Interviewer: An arginine on one strand of the target, ringed by the antibody's heavy-chain loops, marks this site. The target is a DUF3343 domain-containing protein from Enterococcus: MQTYGVALFYSTREAMKAEEIAKEAQLAVRIIPTPEKIHASCGFSLKYPLKEEEALMSLLTAAEIASEGFYHAAQEGLKTNYILVQKG

The starting antibody Fv is: VH: EVQLVQSGAEVKKPGASVKVSCKASGYTLTDLDMHWVRQAPGQGLEWIGYIDPVDGSTTYRRKFQGRVTMTADTSTSTVYMELSSLRSEDTAVYYCARAEDFSYAADYWGQGTLVTVSS VL: DVQVTQSPSSLSASVGDRVTITCRSSQSLLRPSGDNDLSWYLHKPGKAPQLLIYEASKRASGVPDRFSGSGSGTDFTLTISSLQPEDFATYYCQQDYNYRWTFGQGTKVEIK

Computed backbone of the complex, before any changes:
């Protein structure tokens, strides 16, 4: 079972800005299409390793980038379940 | 099974352009970044740049900026690398390589495409 | 750009020898998570490069136990504990810094 985080944003601009600053800070992130099971304002989200979650949240707060929420994903084979862990 | 299959060898004159393709199978192209790396005869591996197939954004090594263009066609699961204004020192084997999530290691490589630039 | 320097550029060794190759980065590759963005590859003529080690010390799937990686920050080592005939190749370290790759110059390992 693979686990990871998904950060949501209110707009594509914010998602791309979040990716940019996270990469500059040497965080391992990847922009992904927002999973269909997640209701979101924007079609793009950031996938990140859970051990980087606190660093990512701190970075976004410092850069004044509003997140719409954070989910934890648990993937087994073709099935992925998402648990909301922090609202934006 | 993940596979990266590249287009065949090319012979070009100085000043021309070359476009190399890399077709991905066994995974969804937009899941991971695709890098390009080359090796000139008697030389080491040299990174060229990468493309994020999700939005088509690219990052190129400074040395290639202005001469290289990478594109992705998600409908055919294929990425392309075009190098213009070719010179003899561009003679190399060109590889596409997939960057694994979070480690950014190149876990799968294409078979390589020999590009020869000669008068 | 971040540079990585390999040492030595070439070596000759006998089957059974312990081989050590070093890689030094101009900047720390240590992420906030504690992982290092340093990988090692094996490359033989006419073949695609093969991943051996990722995140400085983790063996890729199917890689024999005789290959190990160590180090953190700027200094990294690939060790082959008992060299086998199939291990003659050129070895490259590769760093990822801010999503940009840099390869070392390569180390050619020749079997006597």
């Amino acid at each position: 079972m693979q686990t990871y985080g998904v950060a949501l944003f209110y707009s594509t601009r914010e998602a791309m800005k979040a990716e940019e600053i996270a990469k500059e800070a040497q965080l391992a992130v990847r922009i992904i299409p927002t999973p269909e099971k997640i209701h979101a304002s924007c079609g793009f989200s950031l996938k990140y390793p859970l051990k980087e979650e606190e660093a990512l949240m701190s970075l976004l707060t410092a850069a004044e980038i509003a997140s719409e929420g954070f989910y934890h994903a648990a993937q087994e084979g073709l099935k992925t379940n998402y648990i909301l862990v922090q609202k934006g | 099974e993940v596979q990266l299959v590249q287009s065949g060898a090319e012979v070009k004159k100085p000043g021309a352009s070359v476009k190399v393709s890399c077709k991905a199978s066994g995974y969804t192209l937009t899941d991971l970044d695709m890098h390009w790396v080359r090796q000139a005869p008697g030389q080491g591996l040299e990174w060229i740049g990468y493309i994020d197939p999700v939005d088509g954004s690219t990052t190129y090594r400074r040395k290639f900026q202005g001469r290289v263009t990478m594109t992705a066609d998600t409908s055919t699961s294929t990425v392309y690398m075009e190098l213009s204004s070719l010179r003899s020192e561009d003679t190399a084997v060109y590889y596409c390589a997939r960057a694994e999530d979070f480690s950014y290691a190149a876990d799968y490589w294409g078979q390589g495409t020999l590009v020869t630039v000669s008068s | 750009d971040v540079q990585v320097t390999q040492s030595p550029s070439s070596l000759s060794a006998s089957v059974g020898d312990r081989v050590t190759i070093t890689c030094r980065s101009s900047q720390s590759l240590l992420r906030p998570s504690g992982d290092n963005d340093l990988s090692w590859y094996l490359h033989k003529p006419g073949k695609a490069p093969q991943l051996l080690i990722y995140e400085a010390s983790k063996r890729a799937s199917g890689v024999p136990d005789r290959f190990s990686g160590s180090g953190s920050g700027t200094d990294f080592t690939l060790t082959i504990s008992s060299l086998q005939p199939e291990d003659f190749a050129t070895y490259y370290c590769q760093q990822d810094y801010n999503y940009r790759w840099t390869f070392g110059q390569g180390t050619k390992v020749e079997i006597k």

How do they meet?

Designer: That arginine, R30, forms salt bridges with H:D33 and H:D52. H: and L: mark the antibody's heavy and light chains, each numbered sequentially, and target residues have no prefix. All structures and binding effects here are computed rather than measured, so they may be mistaken.

Interviewer: The first candidate combines H:D33I and L:P32V. H:D33 pairs with R30, and L:P32 rests against Q26 and L27. Is it predicted to bind more strongly?

Designer: No, more weakly, so the start remains our baseline. The model cannot place this candidate reliably. Losing a salt bridge is a plausible cause, but the two edits cannot be separated.

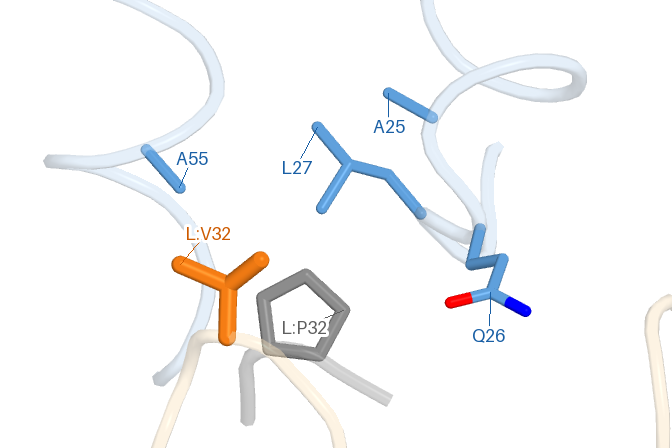
L:P32V near Q26 and L27, with the old side chain gray, the new one orange and target residues blue. Each close-up shows one of several predicted models, with close polar atoms joined by dashes; the discussion ignores those that don't recur across predictions.

Interviewer: H:D55T replaces an aspartate close to the similarly charged E19. Is predicted binding preserved?

Designer: Preserved and improved, making this the baseline. H:T55 lies against M16 and I31. Threonine probably eases the repulsion while offering a methyl group to those hydrophobic neighbours.

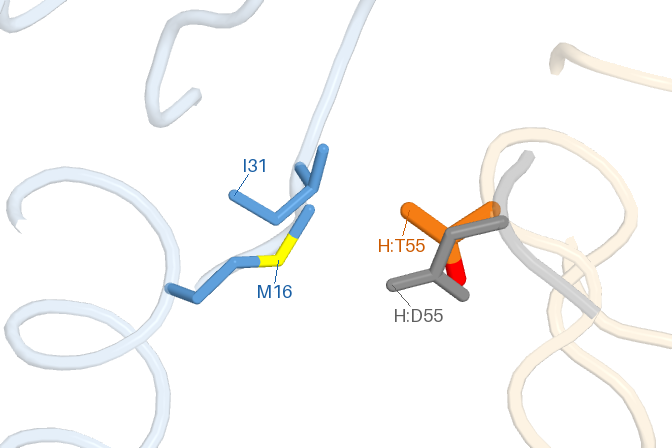
H:D55T beside M16 and I31.

Interviewer: Next come H:L32N and L:P32V together. H:L32 has a backbone hydrogen bond to R30, and L:P32 touches L27. Are they likely to hurt the interaction?

Designer: No, they are predicted to help, and both enter the baseline. H:N32 keeps the backbone bond, while L:V32 only grazes L27, E52 and A55. These contacts do not explain the gain, and neither edit can take the credit alone.

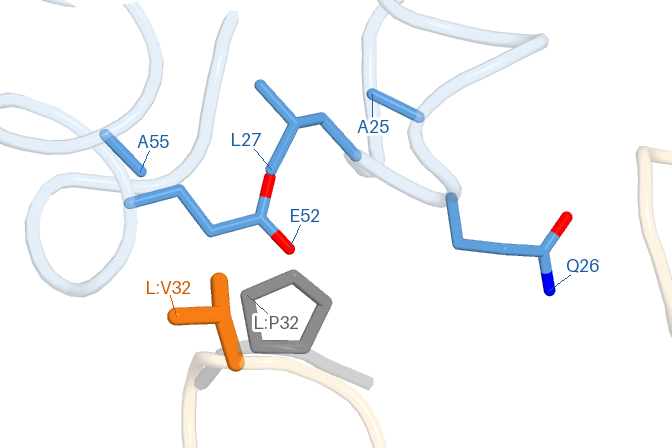
L:P32V with L27, E52 and A55.

Interviewer: H:F102Y alters a ring nestled among Y4, A28, K47, Y48 and P49. Is it modelled as stronger or weaker than the baseline?

Designer: Weaker, so phenylalanine stays. Tyrosine holds on to only A28 and P49. Its added hydroxyl may be hard to accommodate, shifting the ring away from its other partners.

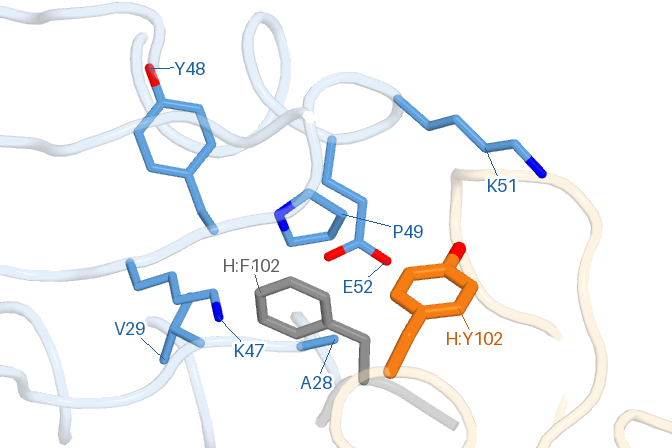
H:F102Y among A28, K47, Y48 and P49.

Interviewer: H:P53D changes a proline that just brushes R30. Does the model make this a stronger binder?

Designer: No, a far weaker one, with no dependable pose, so it is dropped. An acid near arginine looks attractive, but proline restricts the backbone and may hold this loop in shape.

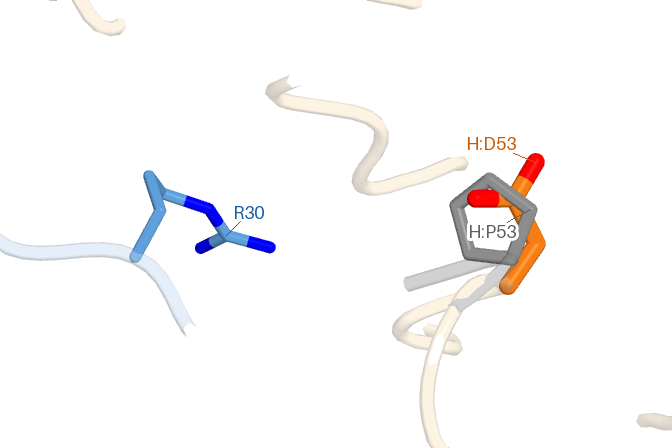
H:P53D next to R30.

Interviewer: Consider L:D35S with L:Y99L. L:D35 forms a salt bridge with K51, while L:Y99 leans on K23 and hydrogen-bonds to the backbone of L27 and V29. Does predicted binding hold up?

Designer: No, it falls sharply, and neither edit is kept. The modelled placement is uncertain. Serine lacks the charge and leucine lacks the hydroxyl, so either loss could contribute.

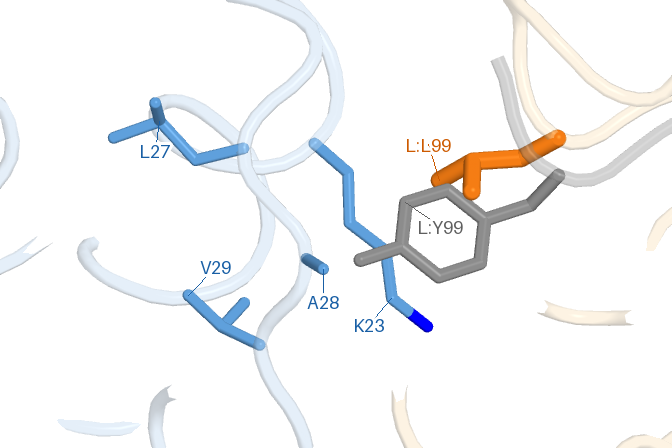
L:Y99L with K23, L27 and V29.

Interviewer: H:N32Y enlarges a residue whose backbone bonds to R30. Should we expect it to hurt?

Designer: Yes, predicted binding weakens, and asparagine stays. The backbone bond survives, and H:V54 even gains contact with the target's I32. The contacts leave the decline unexplained.

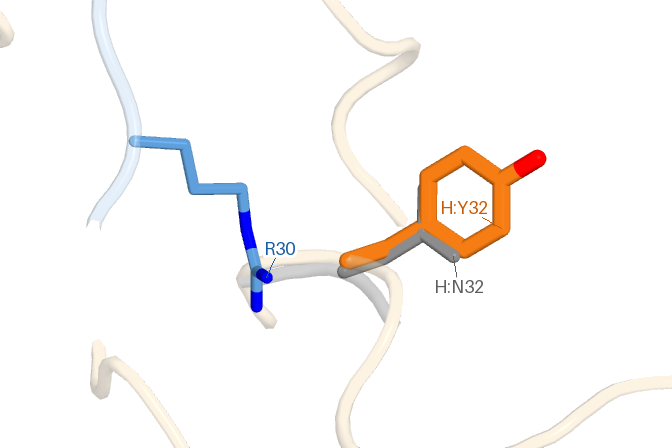
H:N32Y alongside R30.

Interviewer: H:P53R puts a positive charge where proline lightly touches R30. Is the prediction stronger or weaker than the baseline?

Designer: Far weaker, with no trustworthy pose, so proline remains. Since both charges fare badly here, the likelier explanation is a need for proline's compact, constrained shape.

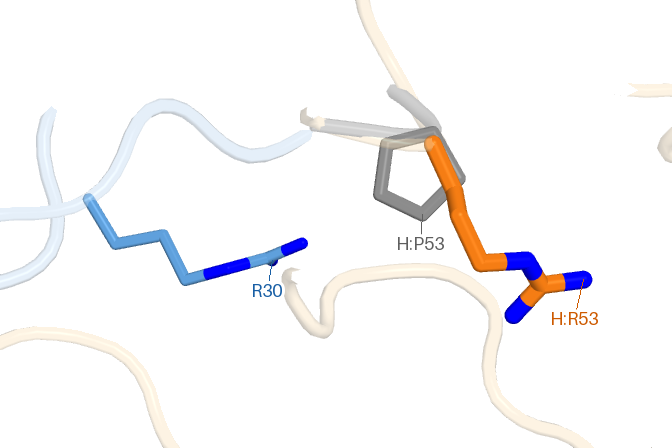
H:P53R near R30, with the candidate laid onto the baseline's pose.

Interviewer: L:D96F replaces an aspartate that has no lasting contact with the target. Is this a stronger binder in the model?

Designer: Yes, far stronger, and it becomes the baseline. L:F96 makes no lasting target contact either. L:V32 settles against E52, while hydrogen bonds from the H:N32 backbone to R30 and from H:Y50 to K23 disappear. That hardly explains so large a gain. Phenylalanine might improve the antibody's internal packing and steady its loops.

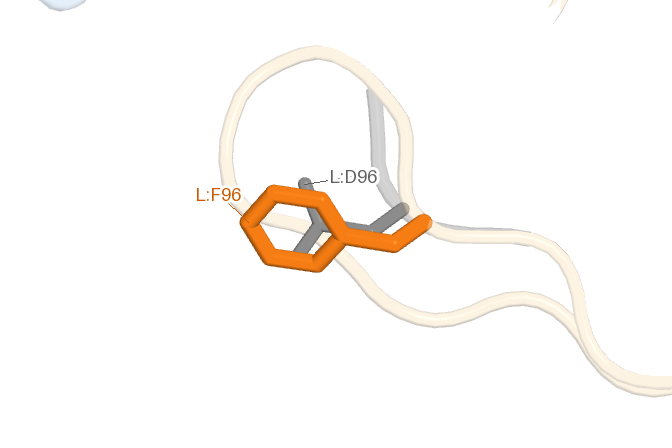
L:D96F, with no target residue close enough to be drawn.

Interviewer: L:D35W and L:Y99E replace the acid paired with K51 and the tyrosine touching K23, L27 and V29. Is computed binding preserved?

Designer: No, it is reduced, and the baseline stands. L:W35 lies against P49 and K51, and L:E99 forms a salt bridge with K23. H:N32 regains its bond to R30, and E52 touches L:S33 instead of L:V32. The new contacts apparently cannot repay the lost K51 salt bridge and tyrosine hydrogen bonds, though each edit's share is unknown.

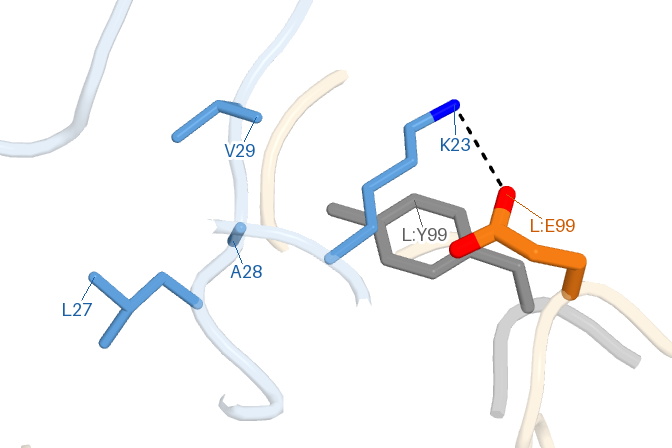
L:Y99E beside K23, L27 and V29.

Interviewer: Take L:S33N with L:N98P. L:S33 touches K51, and L:N98 hydrogen-bonds to Q26. Is the pair likely to do harm?

Designer: Yes, the predicted loss is large, so both are discarded. L:N33 keeps K51 and adds a hydrogen bond to E52, but L:P98 loses Q26. Elsewhere, H:N32 bonds to R30 and H:Y104 to the V29 backbone, while H:T55 leaves I31 and L:V32 leaves E52. Proline, which has no backbone NH, may disturb its loop, but L:S33N could also contribute.

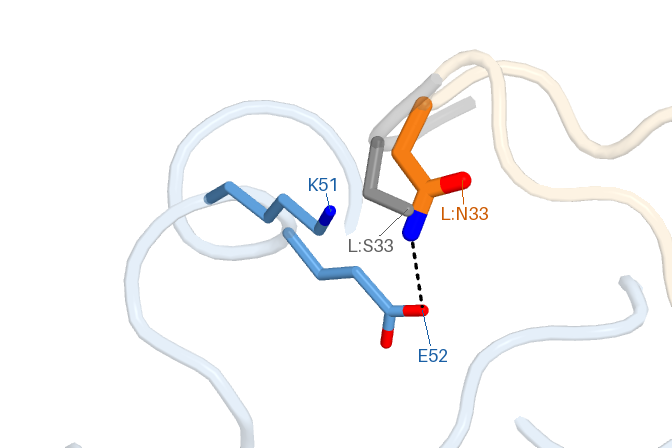
L:S33N with K51 and E52.

Interviewer: H:D52R reverses a charge that pairs with R30 but sits near E19. Is modelled binding stronger or weaker?

Designer: Much weaker, so aspartate stays. H:R52 forms a salt bridge with E19 and touches R30, but approaches the positive K23. R30 loses both its salt bridges and its bond to the H:T30 backbone. New hydrogen bonds from H:Y50 to K23 and H:Y104 to V29 seem insufficient to offset placing arginine among positive neighbours.

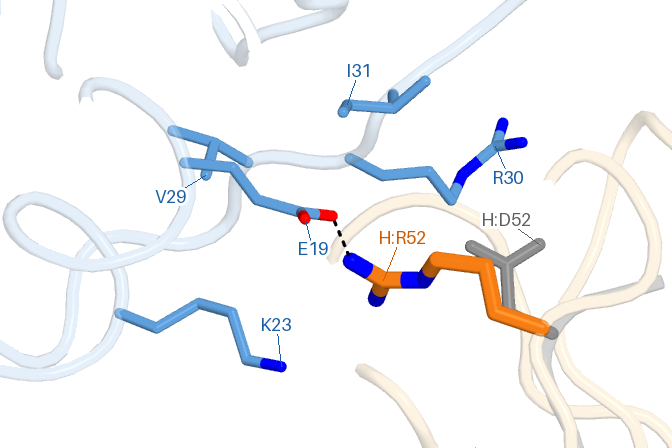
H:D52R among E19, K23 and R30.

Interviewer: H:Y50F comes with H:V54I. H:Y50 skims K23, and H:V54 sits against I31, P33 and F44. Is this candidate predicted to be stronger?

Designer: No, weaker, and it is set aside. H:F50 has no persistent target contact, while H:I54 adds I32 to its partners. H:N32 bonds to R30 again, and L:S33 reaches E52. The missing hydroxyl or the extra bulk could be responsible, but the contacts do not settle it.

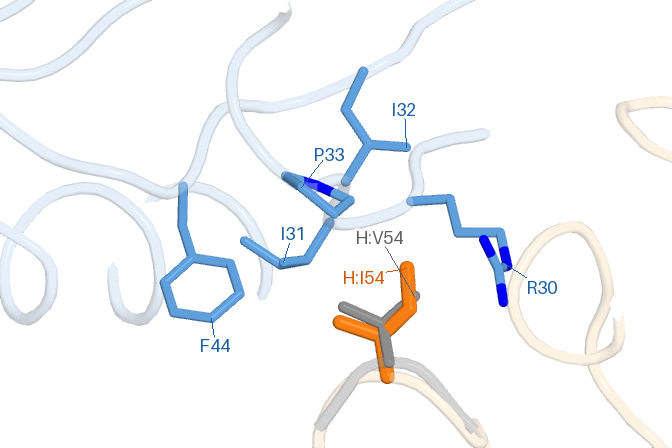
H:V54I against I31, I32, P33 and F44.

Interviewer: L:N98G removes the side chain from a residue that hydrogen-bonds to Q26. Is binding preserved in the prediction?

Designer: Yes, essentially preserved, though without a gain the baseline keeps asparagine. L:G98 bonds to Q26 through its backbone, and H:Y104 gains a bond to the V29 backbone. The main chain can apparently do this job, which may be harder with proline.

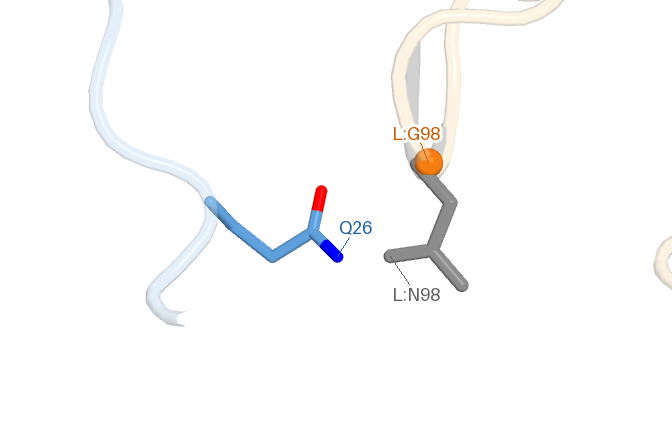
L:N98G next to Q26.

Interviewer: H:D101R replaces the aspartate in a salt bridge with K47. Is that expected to hurt?

Designer: Yes, predicted binding drops steeply, and the edit is rejected. H:R101 hydrogen-bonds to Q2, and H:Y104 to the V29 backbone, but the new arginine lies against K47. Turning attraction into repulsion probably outweighs those additions.

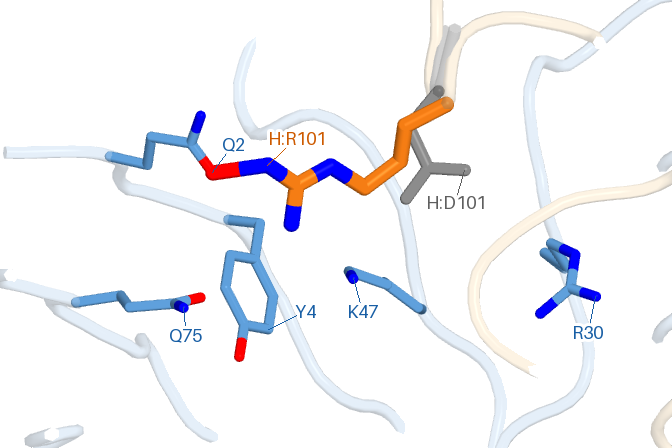
H:D101R with Q2 and K47.

Interviewer: H:F102W enlarges the ring that meets Y4, A28, K47, Y48 and P49. Does it compute as stronger or weaker than the baseline?

Designer: Neither, about on par, so phenylalanine remains. Tryptophan trades Y4 for V29 and keeps the rest. H:Y50 gains a bond to K23, while H:V54 loses P33. That a larger ring fits suggests tyrosine's difficulty lies in its hydroxyl rather than its bulk.

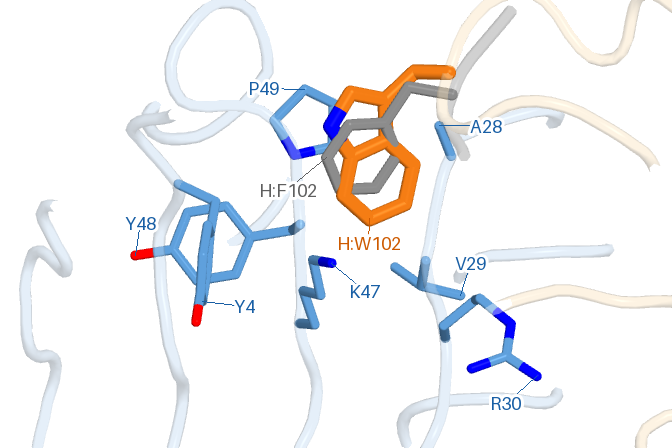
H:F102W among Y4, A28, V29, K47, Y48 and P49.

Interviewer: H:N32S shortens a residue that now only grazes R30. Is it a stronger binder by prediction?

Designer: No, it binds about as well, and the baseline is unchanged. Serine also grazes R30. Both salt bridges to R30 disappear, while H:D101 settles against R30 and K47, and H:V54 reaches I32. Those contacts may compensate, so the salt bridges should not be read as indispensable.

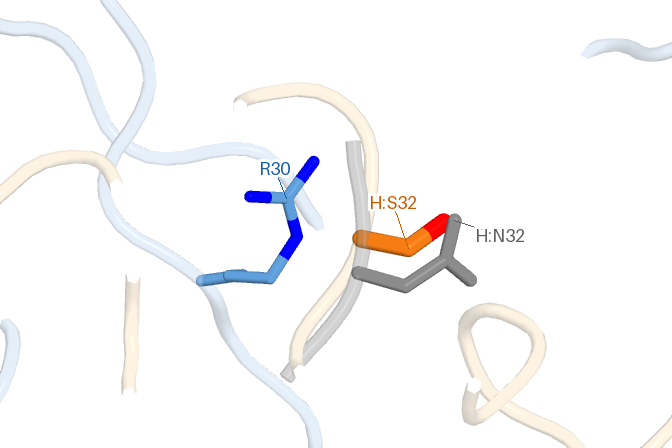
H:N32S beside R30.

Interviewer: Which candidate ranks best overall?

Designer: The one carrying H:L32N, H:D55T, L:P32V and L:D96F. It is predicted to bind far better than the start, with a confidently modelled interface: VH: EVQLVQSGAEVKKPGASVKVSCKASGYTLTDNDMHWVRQAPGQGLEWIGYIDPVTGSTTYRRKFQGRVTMTADTSTSTVYMELSSLRSEDTAVYYCARAEDFSYAADYWGQGTLVTVSS VL: DVQVTQSPSSLSASVGDRVTITCRSSQSLLRVSGDNDLSWYLHKPGKAPQLLIYEASKRASGVPDRFSGSGSGTDFTLTISSLQPEDFATYYCQQFYNYRWTFGQGTKVEIK

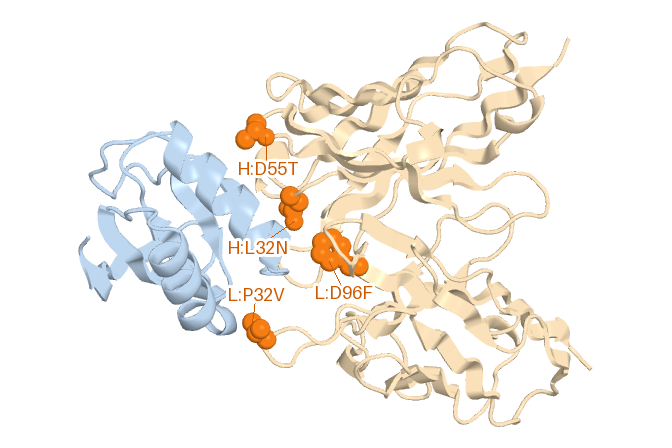
The whole final complex, with the target pale blue, the binder pale orange and side chains that differ from the start as orange spheres.

Interviewer: What does this target want from a binder?

Designer: The predictions favor acids facing its positive residues: H:D33 and H:D52 at R30, H:D101 at K47, and L:D35 at K51. The clearest evidence is against arginine at H:52 and H:101, since the other two acids change only in paired edits. At H:55, near E19, neutral threonine is preferred to aspartate.

For packing, they favor phenylalanine or tryptophan over tyrosine at H:102, against A28, K47, Y48 and P49. The best candidate also keeps H:V54 on I31, P33 and F44, and L:Y99 against K23 with hydrogen bonds to the target's backbone. Either asparagine or glycine at L:98 can bond to Q26.

Around those contacts, the predictions favor phenylalanine at L:96, proline rather than a charged residue at H:53, and a small polar residue rather than tyrosine at H:32.